# Reading a minibinder interface with ACR

Our target is ACR (COG1399) from Prevotellaceae.

Target sequence: MCGLETFKIDLKSLKEGGNTLIFRLDNDYFKAIETSDIRGGDVHVNMSIHRSEDVFTCNFRLEGTVIIPCTLCLEDMEQRIVSDRQLLVKFGTEDLEDDELITVDKHEGILDVAWLIYEFVALEIPIKHVHDRGKCNPTMVEMMERFTTHRAKESHQTKTIDPRWSELEKLKTIIKD

Starting minibinder: SRFMIKYKARFLRQLAKRLIRLMENSQGTEDDRQKQLLSASLTRRVAETVIREMKENGMDPSKAERILAIAMKLYALIA

Predicted complex (target, then binder):
């Protein structure tokens, strides 16, 4: 649990104009987050904050490596991470449902970025991630193939396109809201 | 905390957007199908967590519940 205090930013102390903060996501960080399949890593984070009165434009640059289970053999692998993200933060009391805007109470003035940075890392991991060719545990690969059928994405799929596209459109509508 | 739950809900919305892109950009390959199934499964798992925590904290889970239902149905249709 220790080690996440450095991710709490006192926004009130930031100067007008440019500010730069640097974070390192190490094994202790990934342990402290607890809810992650990310087992460790070494990721460097540059957070550039442009302050204009009560509005903070934050740009994150993430570079490094994380340790995650291989999708195929389930043993640890190294995954390279490079990401650029932007976030708008403002002081205020309005609770707006905006993915790109965070509102922070001016009285306290603390922005905790530990979870935000974790989410940026998690979204950069390829959905399917495997060891380089030949580096998986061959016994584990063989076992996984024995218990996974190739047609196993199962021939129960309906032939009509409409059901899948209908559900996709519903999802798109929810996300737009 | 409630702040943490809102971040997990935001993460859930990002996962849903990724699933949409995977399906829209699909070339129909087995690799595409596997990615869609993995994405739908993760989306479901995160949605279940968000719903549970929102209910425990008196927050409205209805949006996450709709995402969960869609993710489950998409998984069944793709699988």
């Amino acid at each position: 649990m220790c080690g996440l205090e450095t991710f709490k930013i006192d926004l009130k102390s930031l100067k007008e104009g440019g500010n730069t903060l640097i974070f390192r996501l190490d094994n202790d960080y990934f342990k402290a987050i607890e809810t992650s399949d990310i087992r460790g890593g070494d990721v460097h984070v540059n957070m550039s904050i442009h302050r204009s009165e009560d509005v903070f434009t934050c740009n994150f640059r993430l570079e490094g490596t994380v340790i995650i289970p291989c999708t195929l053999c389930l043993e640890d692998m190294e995954q390279r991470i490079v990401s650029d993200r932007q976030l708008l933060v403002k002081f205020g009391t309005e609770d707006l449902e905006d993915d790109e805007l965070i509102t922070v109470d001016k009285h306290e003035g603390i922005l905790d970025v530990a979870w935000l940075i974790y989410e940026f890392v998690a979204l950069e991991i390829p959905i399917k991630h495997v060891h380089d060719r030949g580096k998986c545990n061959p016994t584990m690969v063989e076992m996984m193939e024995r218990f996974t059928t190739h047609r196993a994405k199962e021939s129960h799929q309906t032939k009509t396109i409409d059901p899948r596209w209908s559900e996709l459109e519903k999802l798109k509508t929810i996300i737009k809201d | 905390s409630r702040f943490m739950i809102k971040y997990k809900a935001r993460f859930l919305r990002q996962l849903a957007k990724r699933l949409i892109r995977l399906m829209e950009n699909s070339q129909g390959t087995e690799d595409d199908r596997q990615k869609q199934l993995l994405s739908a499964s993760l989306t479901r798992r995160v949605a279940e967590t968000v719903i549970r925590e929102m209910k425990e904290n008196g927050m409205d889970p209805s949006k996450a519940e709709r995402i969960l239902a869609i993710a489950m149905k998409l998984y069944a249709l793709i699988a």

Every structure and binding effect I describe is a model's prediction, and none is an experimental measurement.

## Contacts from the binder's three helices

We begin with the binder substitutions R18->E and R66->K, which together are classed as strongly affinity-reducing in prediction. In the starting design, R18 on binder helix 1 lies against target I127, and R66 on helix 3 against target I174. The variant cannot be placed reliably on the target, so we have no new contacts to inspect. I suspect the charge reversal more than the conservative change to lysine, but the two are not separated. The starting design remains the current lead.

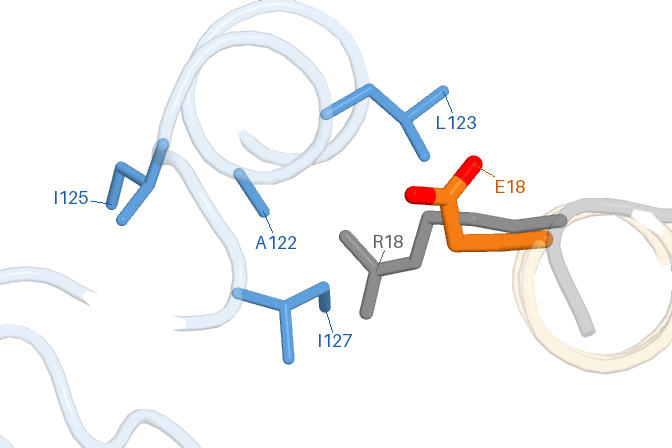
Binder R18->E near target A122, L123, I125 and I127, with the old side chain gray, the new one orange and target residues blue. Throughout, dashed lines are the polar contacts of just the one model drawn; the text counts only contacts that most of the models share.

Next we examine L37->E, and the computed result is a large loss of binding relative to the current lead. Binder L37, on helix 2, has no lasting contact with the target, and the variant finds no convincing bound arrangement. Contacts do not explain this, though a charge in place of leucine may disturb the binder's own packing.

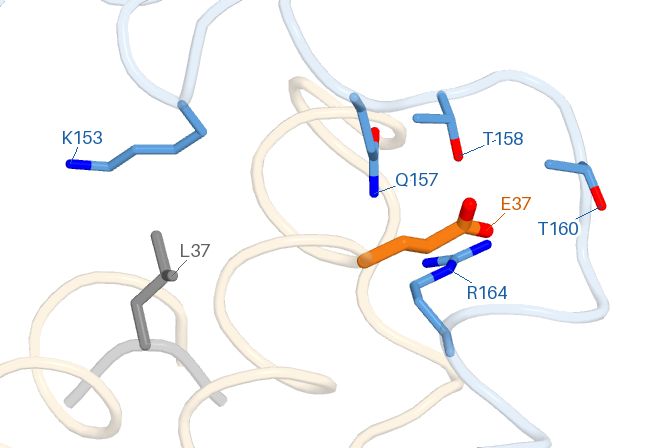
Binder L37->E, overlaid on the earlier design's pose, with target K153, Q157, T158, T160 and R164.

The way I read the prediction, I70->A is a gain for binding. The isoleucine on binder helix 3 touches target E167, K170 and L171, while alanine keeps only L171. Elsewhere, binder Y7 reaches target W115, binder L38 reaches target K128, and binder R66 forms a salt bridge with target D177. Perhaps the smaller side chain lets the surfaces settle together more comfortably. This variant becomes the current lead.

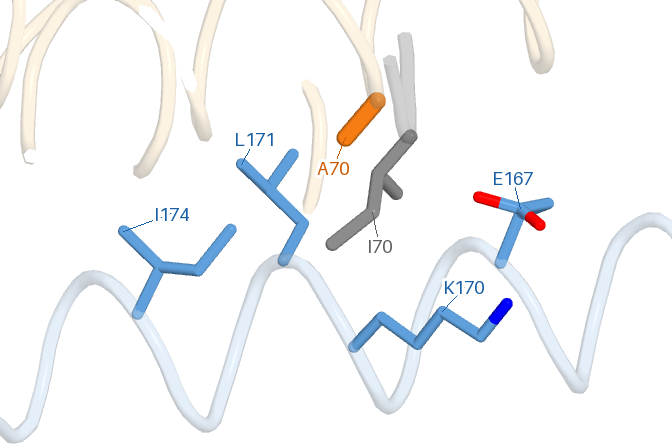
Binder I70->A beside target E167, K170, L171 and I174.

## Binder helix 1 and the target surface around E119

The modelled verdict on F3->Q with F11->Y is improved binding. Both sit on binder helix 1. F3 has no consistent target partner, whereas glutamine's amide hydrogen-bonds to the backbone of target I110 and D112. Binder Y11 keeps the phenylalanine's contacts with target E119, A122 and L123 and adds W115. Either change could plausibly help, so I credit the pair, and we carry both forward.

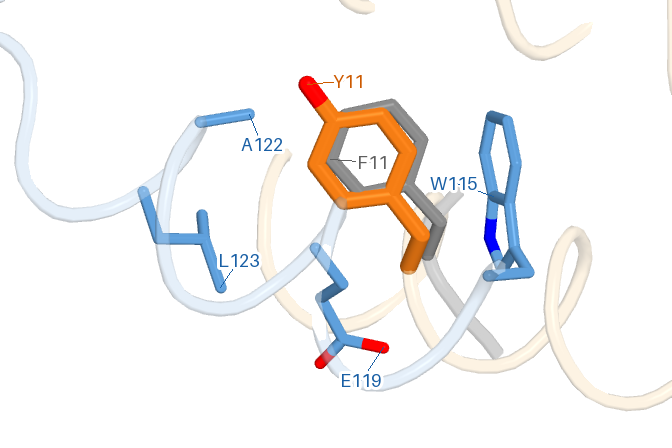
Binder F11->Y among target W115, E119, A122 and L123.

The variant with R10->Y, Y11->M and L77->S shows much poorer predicted binding. Binder R10 forms a salt bridge with target E119 and a hydrogen bond to the backbone of target D99. Tyrosine trades these for a hydrogen bond to target R85 and packing against E100 and F120. Binder M11 loses target W115 and A122, while S77 on helix 3 keeps target R164 but loses P163. Losing the charge pair or the aromatic packing could each be costly, and we keep none of the three.

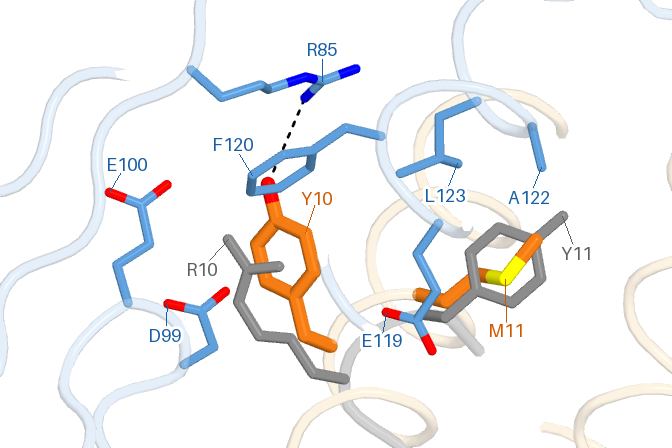
Binder R10->Y and Y11->M with target R85, D99, E100, E119, F120, A122 and L123.

## Binder helix 3 and its neighbours

For R18->V, K35->L and L74->Y together, the predicted classification is affinity-reducing. Binder V18 still touches target I127, but its side chain cannot make arginine's hydrogen bond to the backbone of target I125. L35 on binder helix 2 adds target K128 to its I127 contact, while binder D31 loses its salt bridge to that lysine. Y74 on helix 3 meets target R164 and E167, just as leucine does. The lost polar contacts may outweigh the added packing, and the current lead stands.

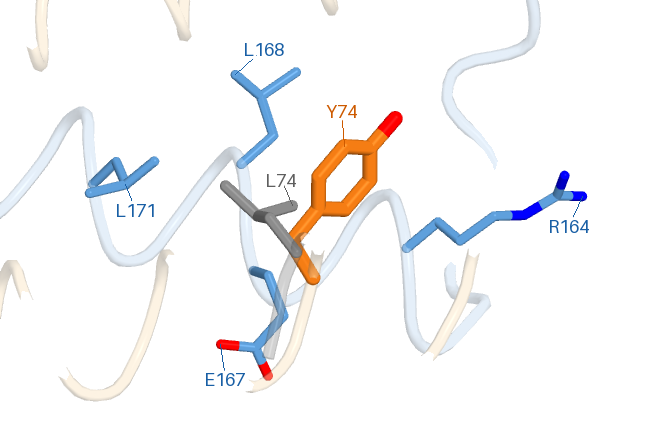
Binder L74->Y beside target R164, E167, L168 and L171.

When we examine R66->Y, L77->F and I78->W, predicted binding falls far below that of the current lead. In that design, binder R66 touches target I174 and pairs with D177, binder L77 rests on target P163 and R164, and binder I78 just grazes R164. The variant has no dependable docked structure. Three aromatic rings may be more than this face of helix 3 can accommodate, and tyrosine cannot replace the salt bridge.

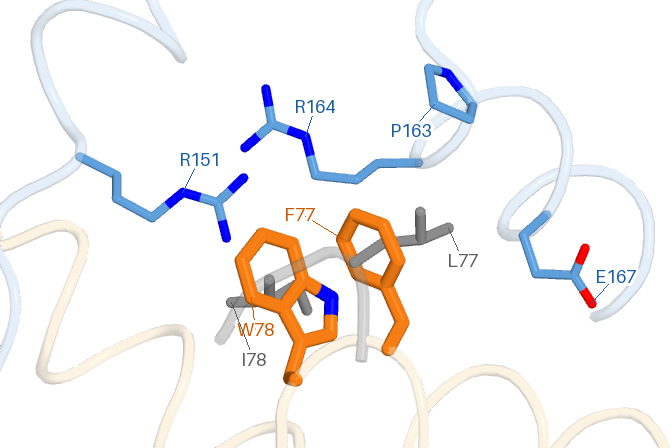
Binder L77->F and I78->W, overlaid on the earlier design's pose, with target R151, P163, R164 and E167.

As I see it, L15->M, E30->A and K63->E amount to a large loss for modelled binding. Binder K63, on helix 3, pairs with target E97, touches I174 and hydrogen-bonds to the backbone of D177. Glutamate there only brushes I174, and a negative charge probably suits these acidic neighbours poorly. But M15 on binder helix 1 also loses a faint contact with target L123, A30 on helix 2 loses target T148, and binder R13 loses its salt bridges to target E97 and D99. The blame may be shared.

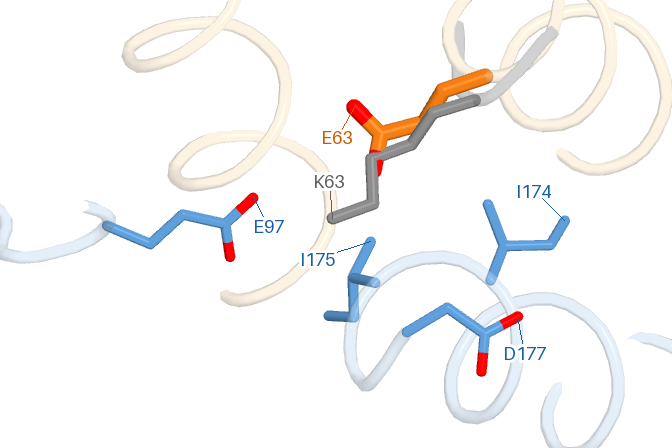
Binder K63->E with target E97, I174, I175 and D177.

The verdict on R13->F, A16->Y and K73->D is improved binding in the model. On binder helix 1, F13 gives up the salt bridges to target E97 and D99 and lies against D99 and I175. Binder A16 touches target L171 and I175, whereas the larger tyrosine covers I174 and I175 and hydrogen-bonds to the L171 backbone. On helix 3, D73 loses contact with target E167, but the change also removes a positive charge near target K170. Fuller packing or reduced repulsion could explain the gain, and all three enter the current lead.

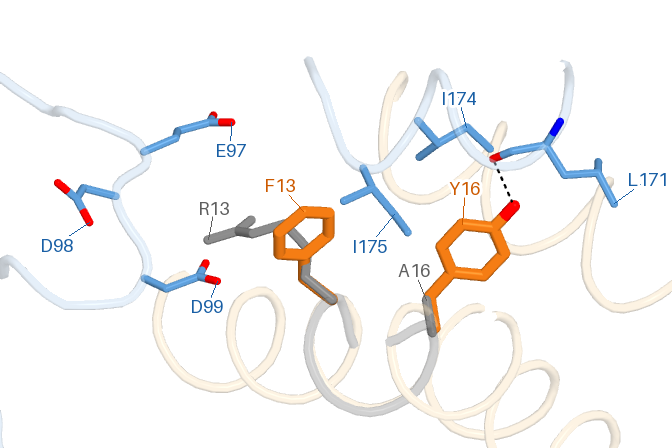
Binder R13->F and A16->Y with target E97, D98, D99, L171, I174 and I175.

## The target loops around I127 and D99

The L38->M variant shows essentially unchanged predicted binding. Leucine on binder helix 2 touches target T71, I127 and K128, and methionine retains T71 and I127. A hydrophobic side chain of similar size seems to serve about equally well. We keep leucine.

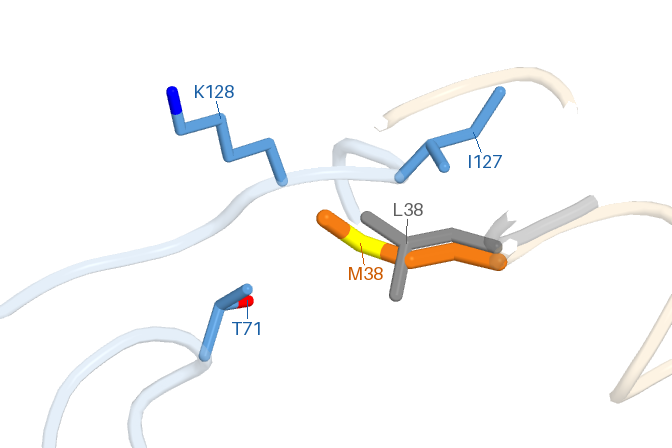
Binder L38->M beside target T71, I127 and K128.

K6->L is classified as roughly affinity-neutral by the prediction. This position on binder helix 1 exchanges a salt bridge with target D95 for hydrophobic contact with target L96. Binder R2 and Q3 also pick up polar contacts with target E94, while binder F13 loses its packing. The gains and losses may cancel, and lysine stays.

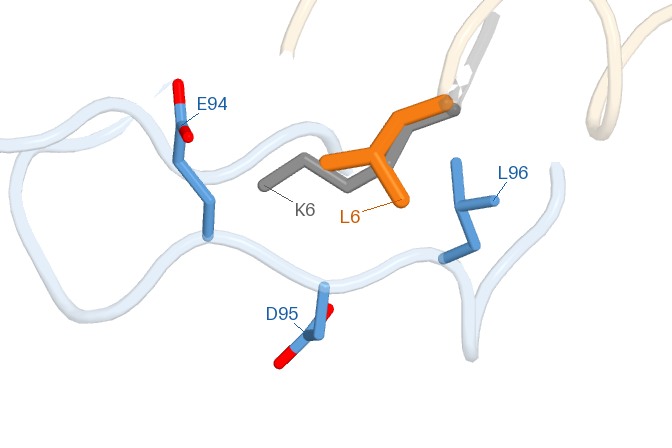
Binder K6->L beside target E94, D95 and L96.

Now we examine F13->R, and computed binding is about level with the current lead. Restoring the binder's arginine replaces packing against target D99 and I175 with salt bridges to E97 and D99. Either chemistry seems acceptable here. That suggests the earlier gain owes more to A16->Y, K73->D or both than to phenylalanine, although F13 remains in the current lead.

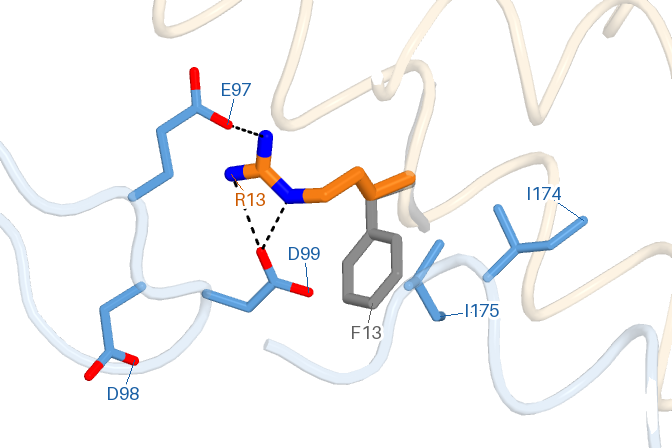
Binder F13->R with target E97, D98, D99, I174 and I175.

To my eye, F13->R with E24->A is a non-event for predicted binding. Binder R13 again pairs with target E97 and D99. Farther along helix 1, A24 loses the glutamate's salt bridge to target K172 and only skims target L168. Since F13->R alone changes little, I infer that this salt bridge is dispensable. Neither substitution is retained.

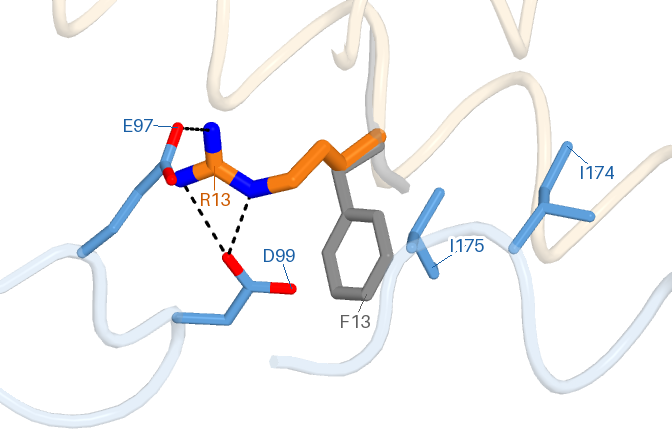
Binder F13->R with target E97, D99, I174 and I175.

## The target surfaces from L123 to I127 and I161 to I175

For K8->E, R18->Y and L42->V, the computed verdict is greatly reduced binding. In the current lead, binder K8 and R18 on helix 1 rest against target W115 and I127 respectively, and L42 on helix 2 lightly touches target D37. No trustworthy complex emerges for the variant. Lysine and arginine offer long aliphatic stems as well as positive charge, and either feature might be missed, but I cannot single out a cause.

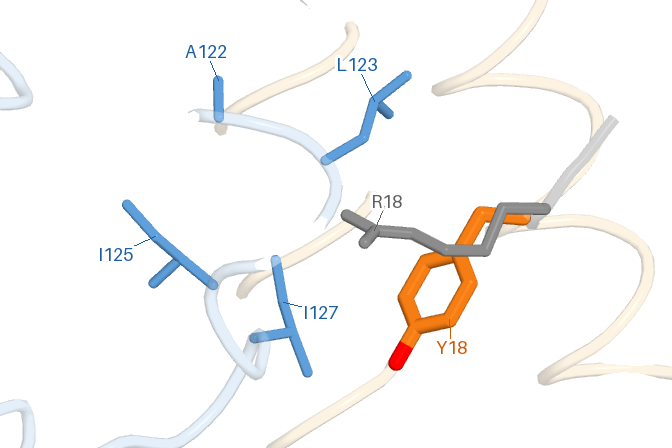
Binder R18->Y near target A122, L123, I125 and I127.

The variant carrying R18->P, I20->Q and L42->F shows far poorer binding in prediction. Its placement is too uncertain for us to read new contacts. Proline at binder position 18, which faces target I127, is likely to disrupt helix 1. Glutamine puts a polar group where binder I20 meets target L168, K172 and I175, and phenylalanine adds bulk near target D37. Any of these could contribute.

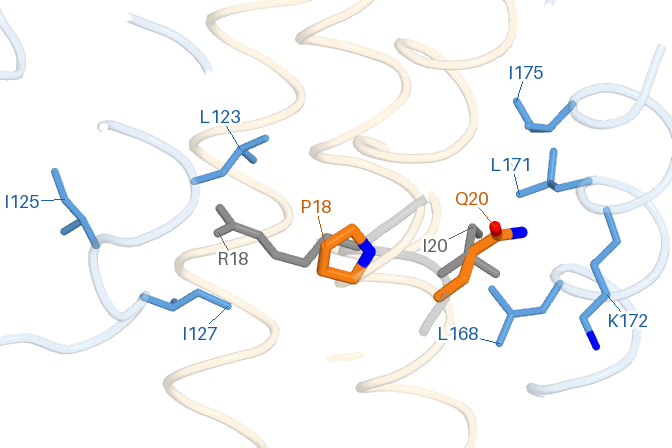
Binder I20->Q and R18->P with target L123, I125, I127, L168, L171, K172 and I175.

Q14->Y with Y16->M is classed by the model as strongly affinity-reducing. On binder helix 1, Q14 hydrogen-bonds to target D99 and touches L123. Tyrosine still touches L123, but it lies against D99 and bonds to its backbone. Binder M16 loses the hydrogen bond to the backbone of target L171 while packing against L171, I174 and I175. Binder Y11 also loses target Y118, and binder I20 loses target I175. These shifts do not clearly account for so large a loss.

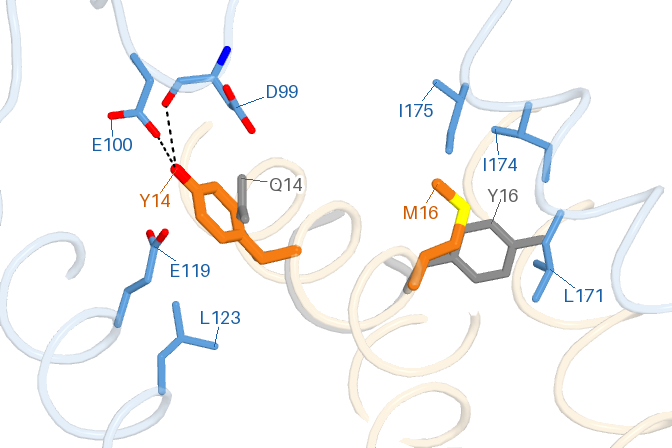
Binder Y16->M and Q14->Y with target D99, E100, E119, L123, L171, I174 and I175.

Examining Y16->M with E24->H, we find predicted binding near parity with the current lead. Binder M16 again covers target L171, I174 and I175, and binder H24 replaces the salt bridge to target K172 with a hydrogen bond. Hydrophobic packing at position 16 therefore seems sufficient without tyrosine's hydrogen bond. This points toward Q14->Y as the trouble in the preceding variant, although it is not tested alone. The current lead is unchanged.

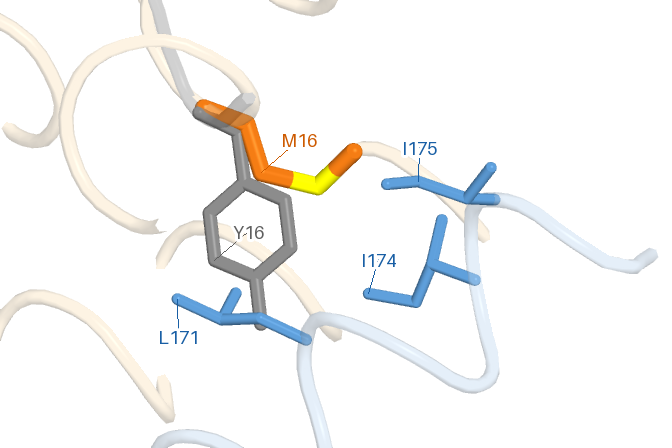
Binder Y16->M beside target L171, I174 and I175.

The way I see it, I78->N is a large loss for predicted binding. Binder I78, near the end of helix 3, sits against target I161, and with asparagine the model cannot settle on a bound structure. Because this substitution comes alone, we can assign it the loss. My inference is that a polar amide is a poor replacement for this hydrophobic contact, though the binder's own packing could also suffer.

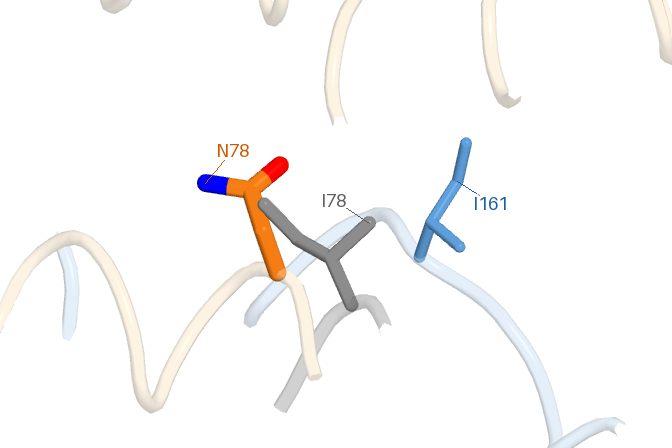
Binder I78->N, overlaid on the earlier design's pose, with target I161.

## The interface as a whole

The best design in the series carries F3->Q, F11->Y, R13->F, A16->Y, I70->A and K73->D. It is predicted to bind far better than the start, and its interface is modelled with confidence.

Its sequence is: SRQMIKYKARYLFQLYKRLIRLMENSQGTEDDRQKQLLSASLTRRVAETVIREMKENGMDPSKAERILAAAMDLYALIA

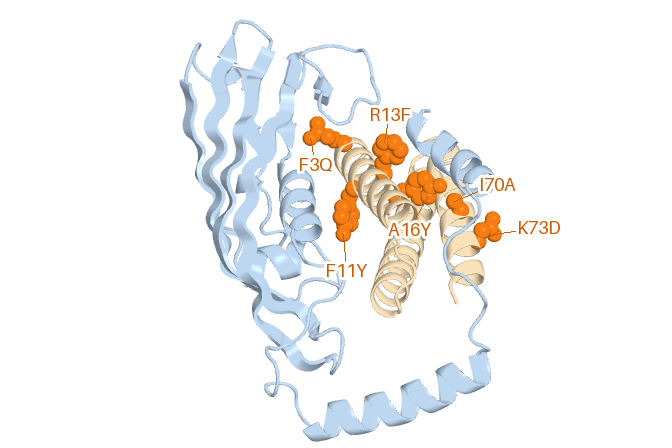
The whole final complex, with the target pale blue, the binder pale orange and side chains that differ from the start as orange spheres.

So what does this target want? The predictions favor a binder whose first helix combines broad packing with well-placed polar groups. Binder Q3 bonds to the backbone of target I110 and D112, and aromatic Y11 covers the target helix from W115 to L123, with the evidence supporting them as a pair. Binder R10 pairs with target E119, Q14 bonds to target D99, and R18 rests on target I127. Every variant replacing one of these three fares worse, though always with other substitutions present.

Toward the target's C-terminal end, the predictions favor a sizeable packing residue such as tyrosine or methionine at binder position 16, a small alanine at 70 and a hydrophobic isoleucine at 78. Combined substitutions also support, less directly, keeping hydrophobic I20 and positive K63 and R66, and removing the positive charge at 73. Binder positions 6, 13, 24 and 38 tolerate the alternatives tried.

The clearest things to avoid in the binder, on these predictions, are glutamate at 37 and asparagine at 78. I would also be wary of tyrosine at 14, proline within helix 1, charge reversals at 8, 18 or 63, and several new aromatic residues on helix 3 at once.